# Editing a minibinder against holo-[acyl-carrier-protein] synthase

The target is holo-[acyl-carrier-protein] synthase from Oceanospirillaceae.

Target sequence: MQPLFDSALDAAVVGVGTDILAVARIEAVLARTGERFARRILTPAELQLWQARGCPANFVAKQFAAKEALAKALGTGIGAGVSFQQMEVLRSAAGAPLVTLSGAAADHLQRLGGRQALISLSDDQGLILAFAVLSR

Starting binder: GEEELIEELYNAKTPEELEKVSDKVYEFFIKRASPEDRKKLERLIKMAERKPKTPKGVIKRAETIAMIANFLGFLEIFVELADAADRLQ

Every structure and binding outcome here is a computed prediction, not a measurement.

## E76Q, E80V and A82K

In the binder's fifth helix, E76 and E80 form salt bridges with target R32 and R36, while A82 packs against target R40 and hydrogen-bonds to it through the backbone. With all three edited, predicted affinity is essentially unchanged, and the starting design stays.

The binder shifts. Q76 meets target V29 and F37, V80 has no stable partner, and K82 reaches the target loop at I78 and G79. Binder E7 and Y10 now engage target R36, perhaps offsetting the lost bridges.

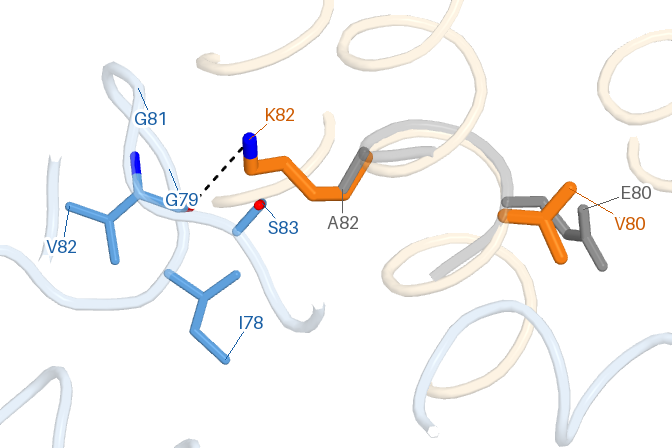
Overlay of A82K and E80V near target I78, G79 and V82, with old side chains gray, new ones orange and target residues blue. The close-ups each come from a single predicted structure, whose polar contacts are dashed; some don't hold up in repeat predictions, and the text doesn't count them.

## F78V, V79R and D86Y

Binder F78 lies against target F37, R40 and F84, V79 against T33, R36 and F37, and D86 pairs with R40. The predicted effect is strongly negative.

The binder adopts a different pose, with the edited residues near target V13 and V16. Shrinking one hydrophobic side chain and charging its neighbor probably spoils the original fit, though no single edit can be blamed.

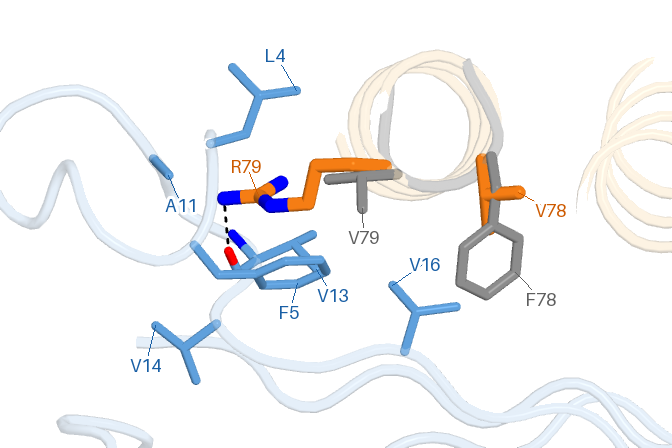
Overlay of V79R and F78V near target V13, V14 and V16.

## V79R

This variant changes only binder V79, the contact with target T33, R36 and F37. Predicted affinity decreases sharply.

No reliable pose emerges. Arginine is long and positive, so it likely suits neither the space beside target F37 nor the charge of R36.

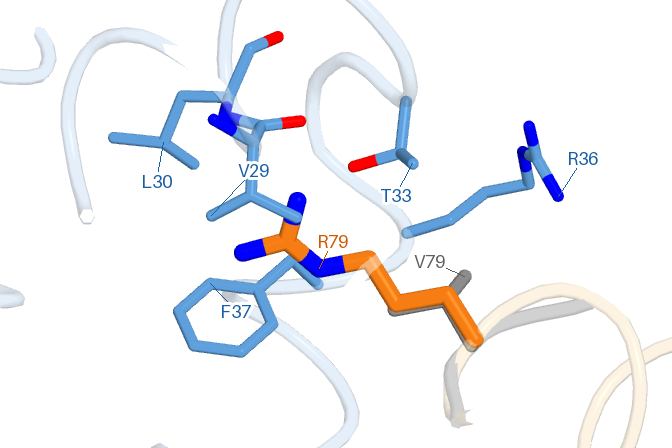
Overlay of V79R near target T33, R36 and F37.

## L44W

L44, in the binder's third helix, rests on target A80. Tryptophan leaves predicted affinity about where it was, and the edit is not kept.

W44 touches target I78 and G79 instead, while binder F78 loses contact with target F37. The loop seems to accommodate a large ring without rewarding it.

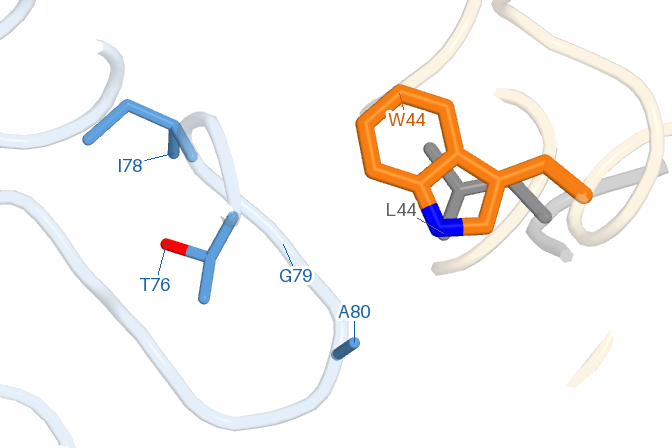
Close-up of L44W with target I78, G79 and A80.

## R43H

Binder R43 also packs against target A80. The predicted effect of histidine is neutral, so R43 stays.

H43 only grazes A80, which suggests that this contact contributes little.

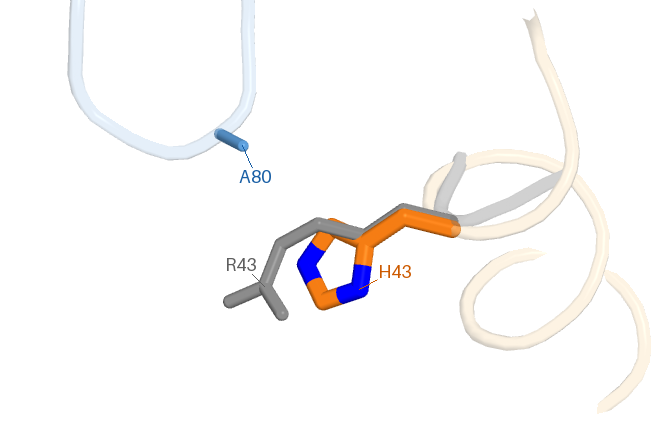
Close-up of R43H with target A80.

## R43L, E76W and F78D

These edits replace binder R43 beside target A80, E76 in its bridge to R32, and F78 against F37, R40 and F84. Together they bring a large decrease in predicted affinity.

The binder cannot be placed with confidence. Putting a charged aspartate against two phenylalanines is a plausible cause, but the other edits may contribute.

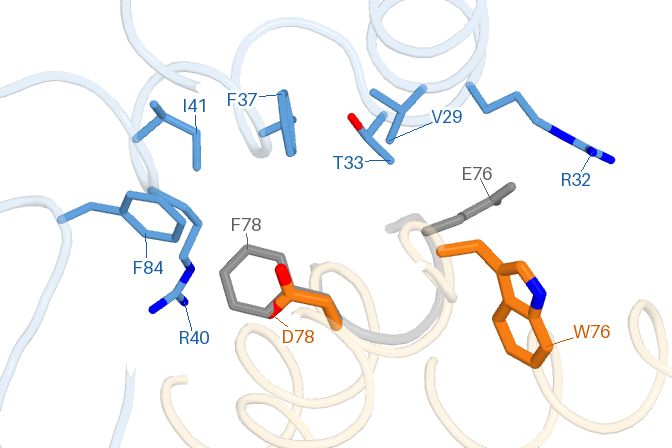
Overlay of F78D and E76W near target R32, F37, R40 and F84.

## R43K, V79A and A82V

Before editing, binder R43 touches target A80, V79 sits among T33, R36 and F37, and A82 meets R40. The predicted effect is negative.

In a shifted pose, K43 has no lasting contact, A79 touches target F37 and R40, and V82 moves to I78, S83 and F84. Less bulk at binder position 79 and more at 82 may keep the helix from seating as before.

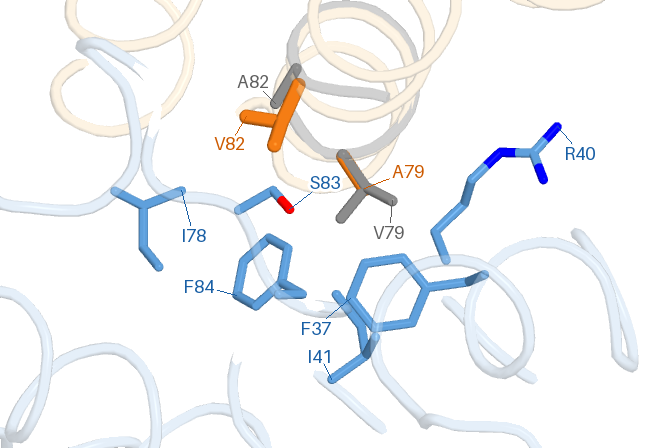
Overlay of V79A and A82V near target F37, R40, I78 and F84.

## D86I

Binder D86 forms a salt bridge with target R40. Isoleucine makes no real difference to predicted affinity and is not carried forward.

The pose shifts, bringing I86 onto target G81 and S83, binder E7 to R36, and binder Y10 to R36 and R40. These gains may balance the lost bridge and the packing lost at binder L44, M67 and N70.

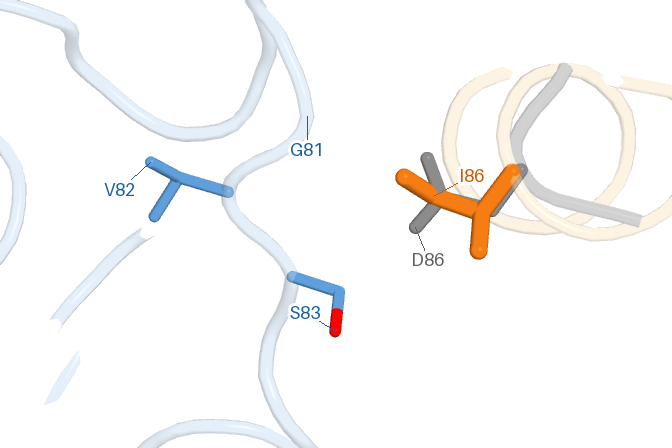
Overlay of D86I near target G81, V82 and S83.

## E76K, V79I and D83E

Binder E76 pairs with target R32, D83 pairs with R36 and R40, and V79 packs between these two acidic residues. Predicted affinity decreases greatly.

There is no dependable pose to inspect. Lysine would face a like charge at target R32, and the two longer side chains could crowd the site, but these effects cannot be separated.

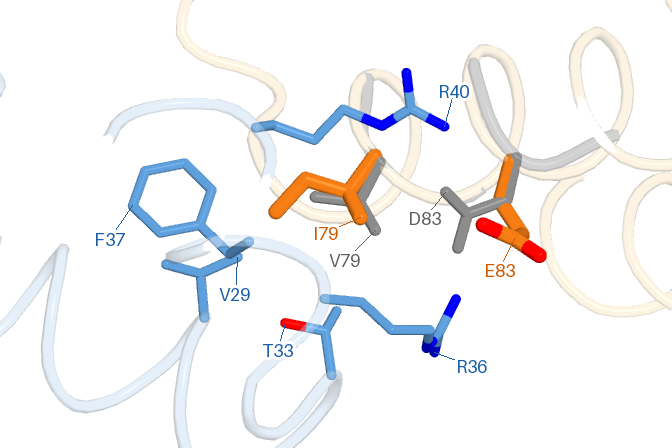
Overlay of V79I and D83E near target R36, F37 and R40.

## A82W

Binder A82 holds a small side chain and a backbone hydrogen bond against target R40. With tryptophan, the predicted effect is heavily negative.

W82 still packs on R40, but the hydrogen bond is gone, and binder L75 picks up target R25. The ring probably obstructs a close approach. The earlier lysine and valine here both came with shifted poses, consistent with limited room.

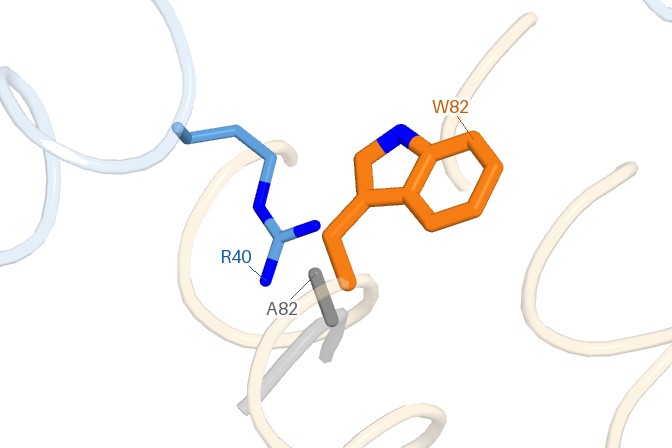
Close-up of A82W with target R40.

## V79H

Histidine replaces the binder valine that touches target T33, R36 and F37. The result is a steep decrease in predicted affinity.

H79 keeps those partners, yet binder L75 loses target F37, N70 loses F84, and L44 loses A80. A larger, polar ring may disturb packing across the interface even while touching the same residues.

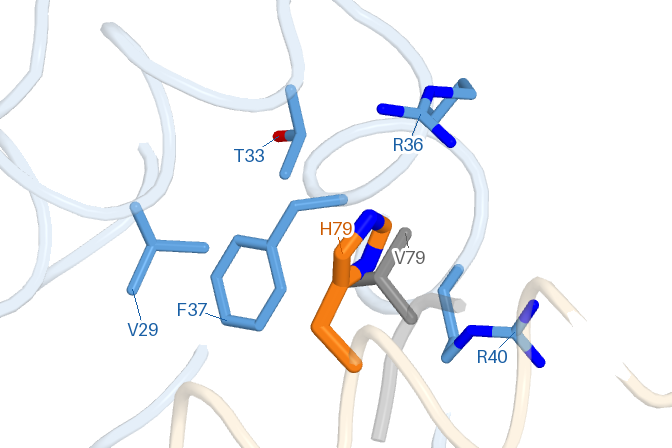
Close-up of V79H with target T33, R36 and F37.

## A82G

Glycine removes the binder methyl group that packs against target R40. Predicted affinity increases, and this variant becomes the best design so far.

G82 gives up that packing but keeps the backbone hydrogen bond. Although glycine usually destabilizes helices, here it may let the helix settle closer. Binder F78 now also reaches target I41.

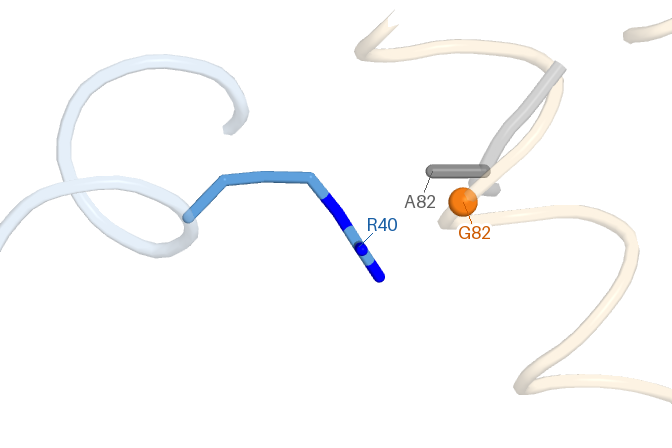
Close-up of A82G with target R40.

## G73S, F78L and E80P

In the A82G design, binder loop residue G73 brushes target R25, F78 contacts F37, R40, I41 and F84, and E80 pairs with R36. The predicted effect is markedly negative.

No convincing pose is found. Proline could distort the binder helix, leucine fills less space than phenylalanine, and serine may restrict the loop. Any of these could matter.

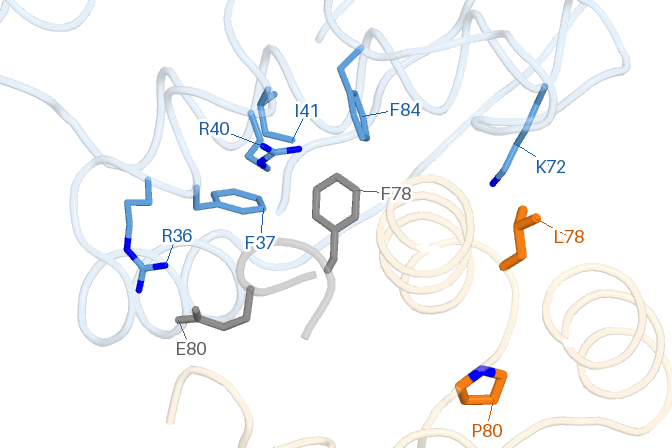
Overlay of F78L and E80P near target R36, F37, I41 and F84.

## E3Q, E76K and E80D

E3, in the binder's first helix, now only skims target R32. Binder E76 bridges to R32 and touches T33, and E80 bridges to R36. Against the best design so far, predicted affinity decreases a great deal.

The binder's placement is uncertain. Both variants carrying E76K fare badly, which is consistent with repulsion from target R32, though neither isolates it.

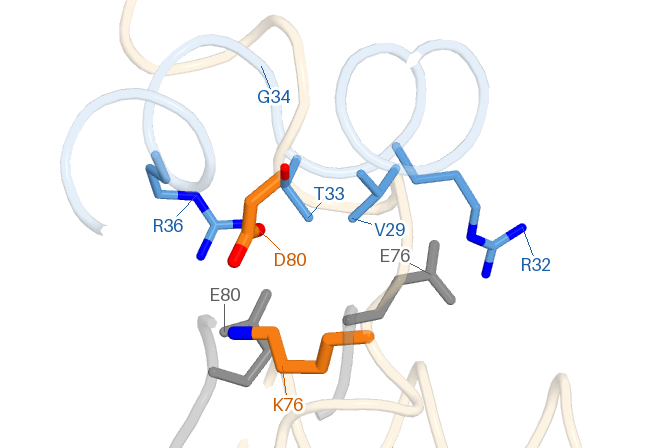
Overlay of E76K and E80D near target R32, T33 and R36.

## F78E, V79D and E80D

Binder F78 and V79 pack around target F37, and E80 pairs with R36. This set has a large negative predicted effect.

The prediction settles on no trustworthy pose. Acidic residues might seem suited to the target's arginines, but at binder positions 78 and 79 they would probably bury charge against a hydrophobic surface.

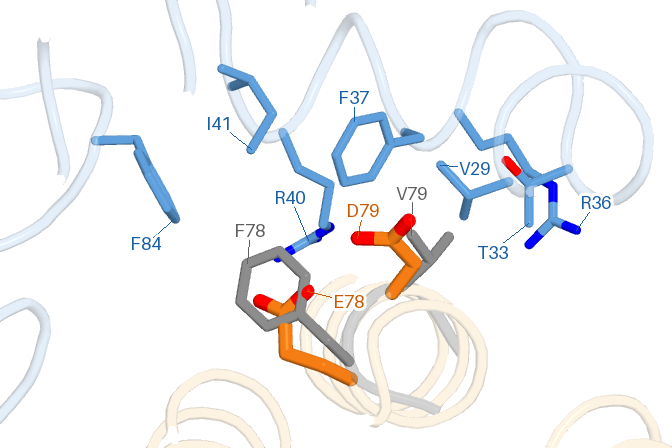
Overlay of V79D and F78E near target R36, F37, R40 and F84.

## V21A, M67I and N70L

V21, in the binder's second helix, has no consistent target contact. In the fourth helix, M67 lies on target I78 and G79, while N70 hydrogen-bonds to E68 and touches F84. The predicted effect is positive, and all three edits are kept.

A21 makes no stable contact either, and I67 retains its predecessor's partners. L70 gives up the hydrogen bond and packs against target F64, I78 and F84. Better hydrophobic coverage is a likely explanation, but no variant tests N70L alone.

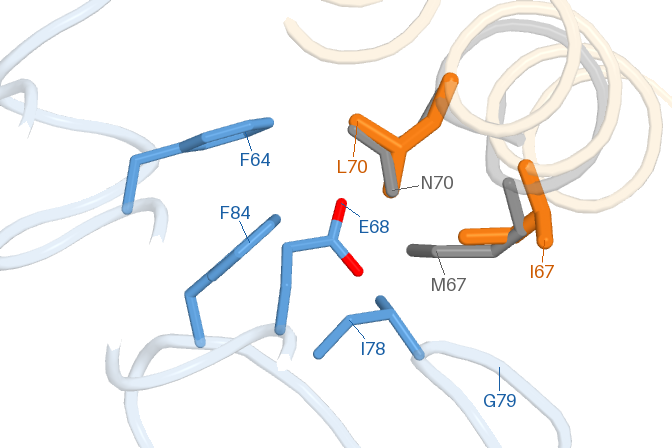
Close-up of N70L and M67I with target F64, E68, I78, G79 and F84.

## The final design

The best design overall carries V21A, M67I, N70L and A82G. Its predicted affinity exceeds that of the start, and its interface is modelled with confidence.

Final binder: GEEELIEELYNAKTPEELEKASDKVYEFFIKRASPEDRKKLERLIKMAERKPKTPKGVIKRAETIAIIALFLGFLEIFVELGDAADRLQ

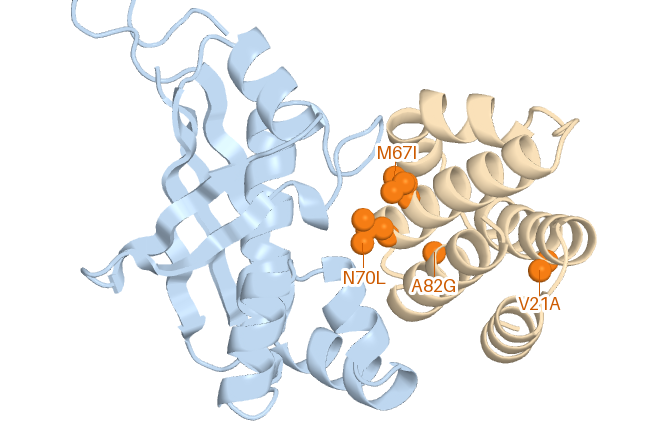
The final complex, with the target pale blue, the binder pale orange and the changed side chains as orange spheres.

## What this target wants from a binder

The predictions favor a hydrophobic center bordered by acidic residues. Binder L75 covers target V29, F37 and F64, F78 lies against R40 and F84, and V79 fits among T33, R36, F37 and R40. Position 79 appears to need a compact, nonpolar side chain, since arginine and histidine each sharply lower predicted affinity. Every variant replacing F78 also fares badly, though always with other edits. Nearby, the favored design places aliphatic I67 and L70 against the target's I78 loop, with L70 also reaching F64 and F84.

At the border, binder E76, E80, D83 and D86 pair with target R32, R36 and R40. The bridges from E76, E80 and D86 appear replaceable when the pose shifts, and the edits tried alone at binder positions 43 and 44 change little.

The predictions favor glycine at binder position 82. They argue against a bulky ring there, against charge at 78 or 79 and, less directly, against a positive side chain facing target R32.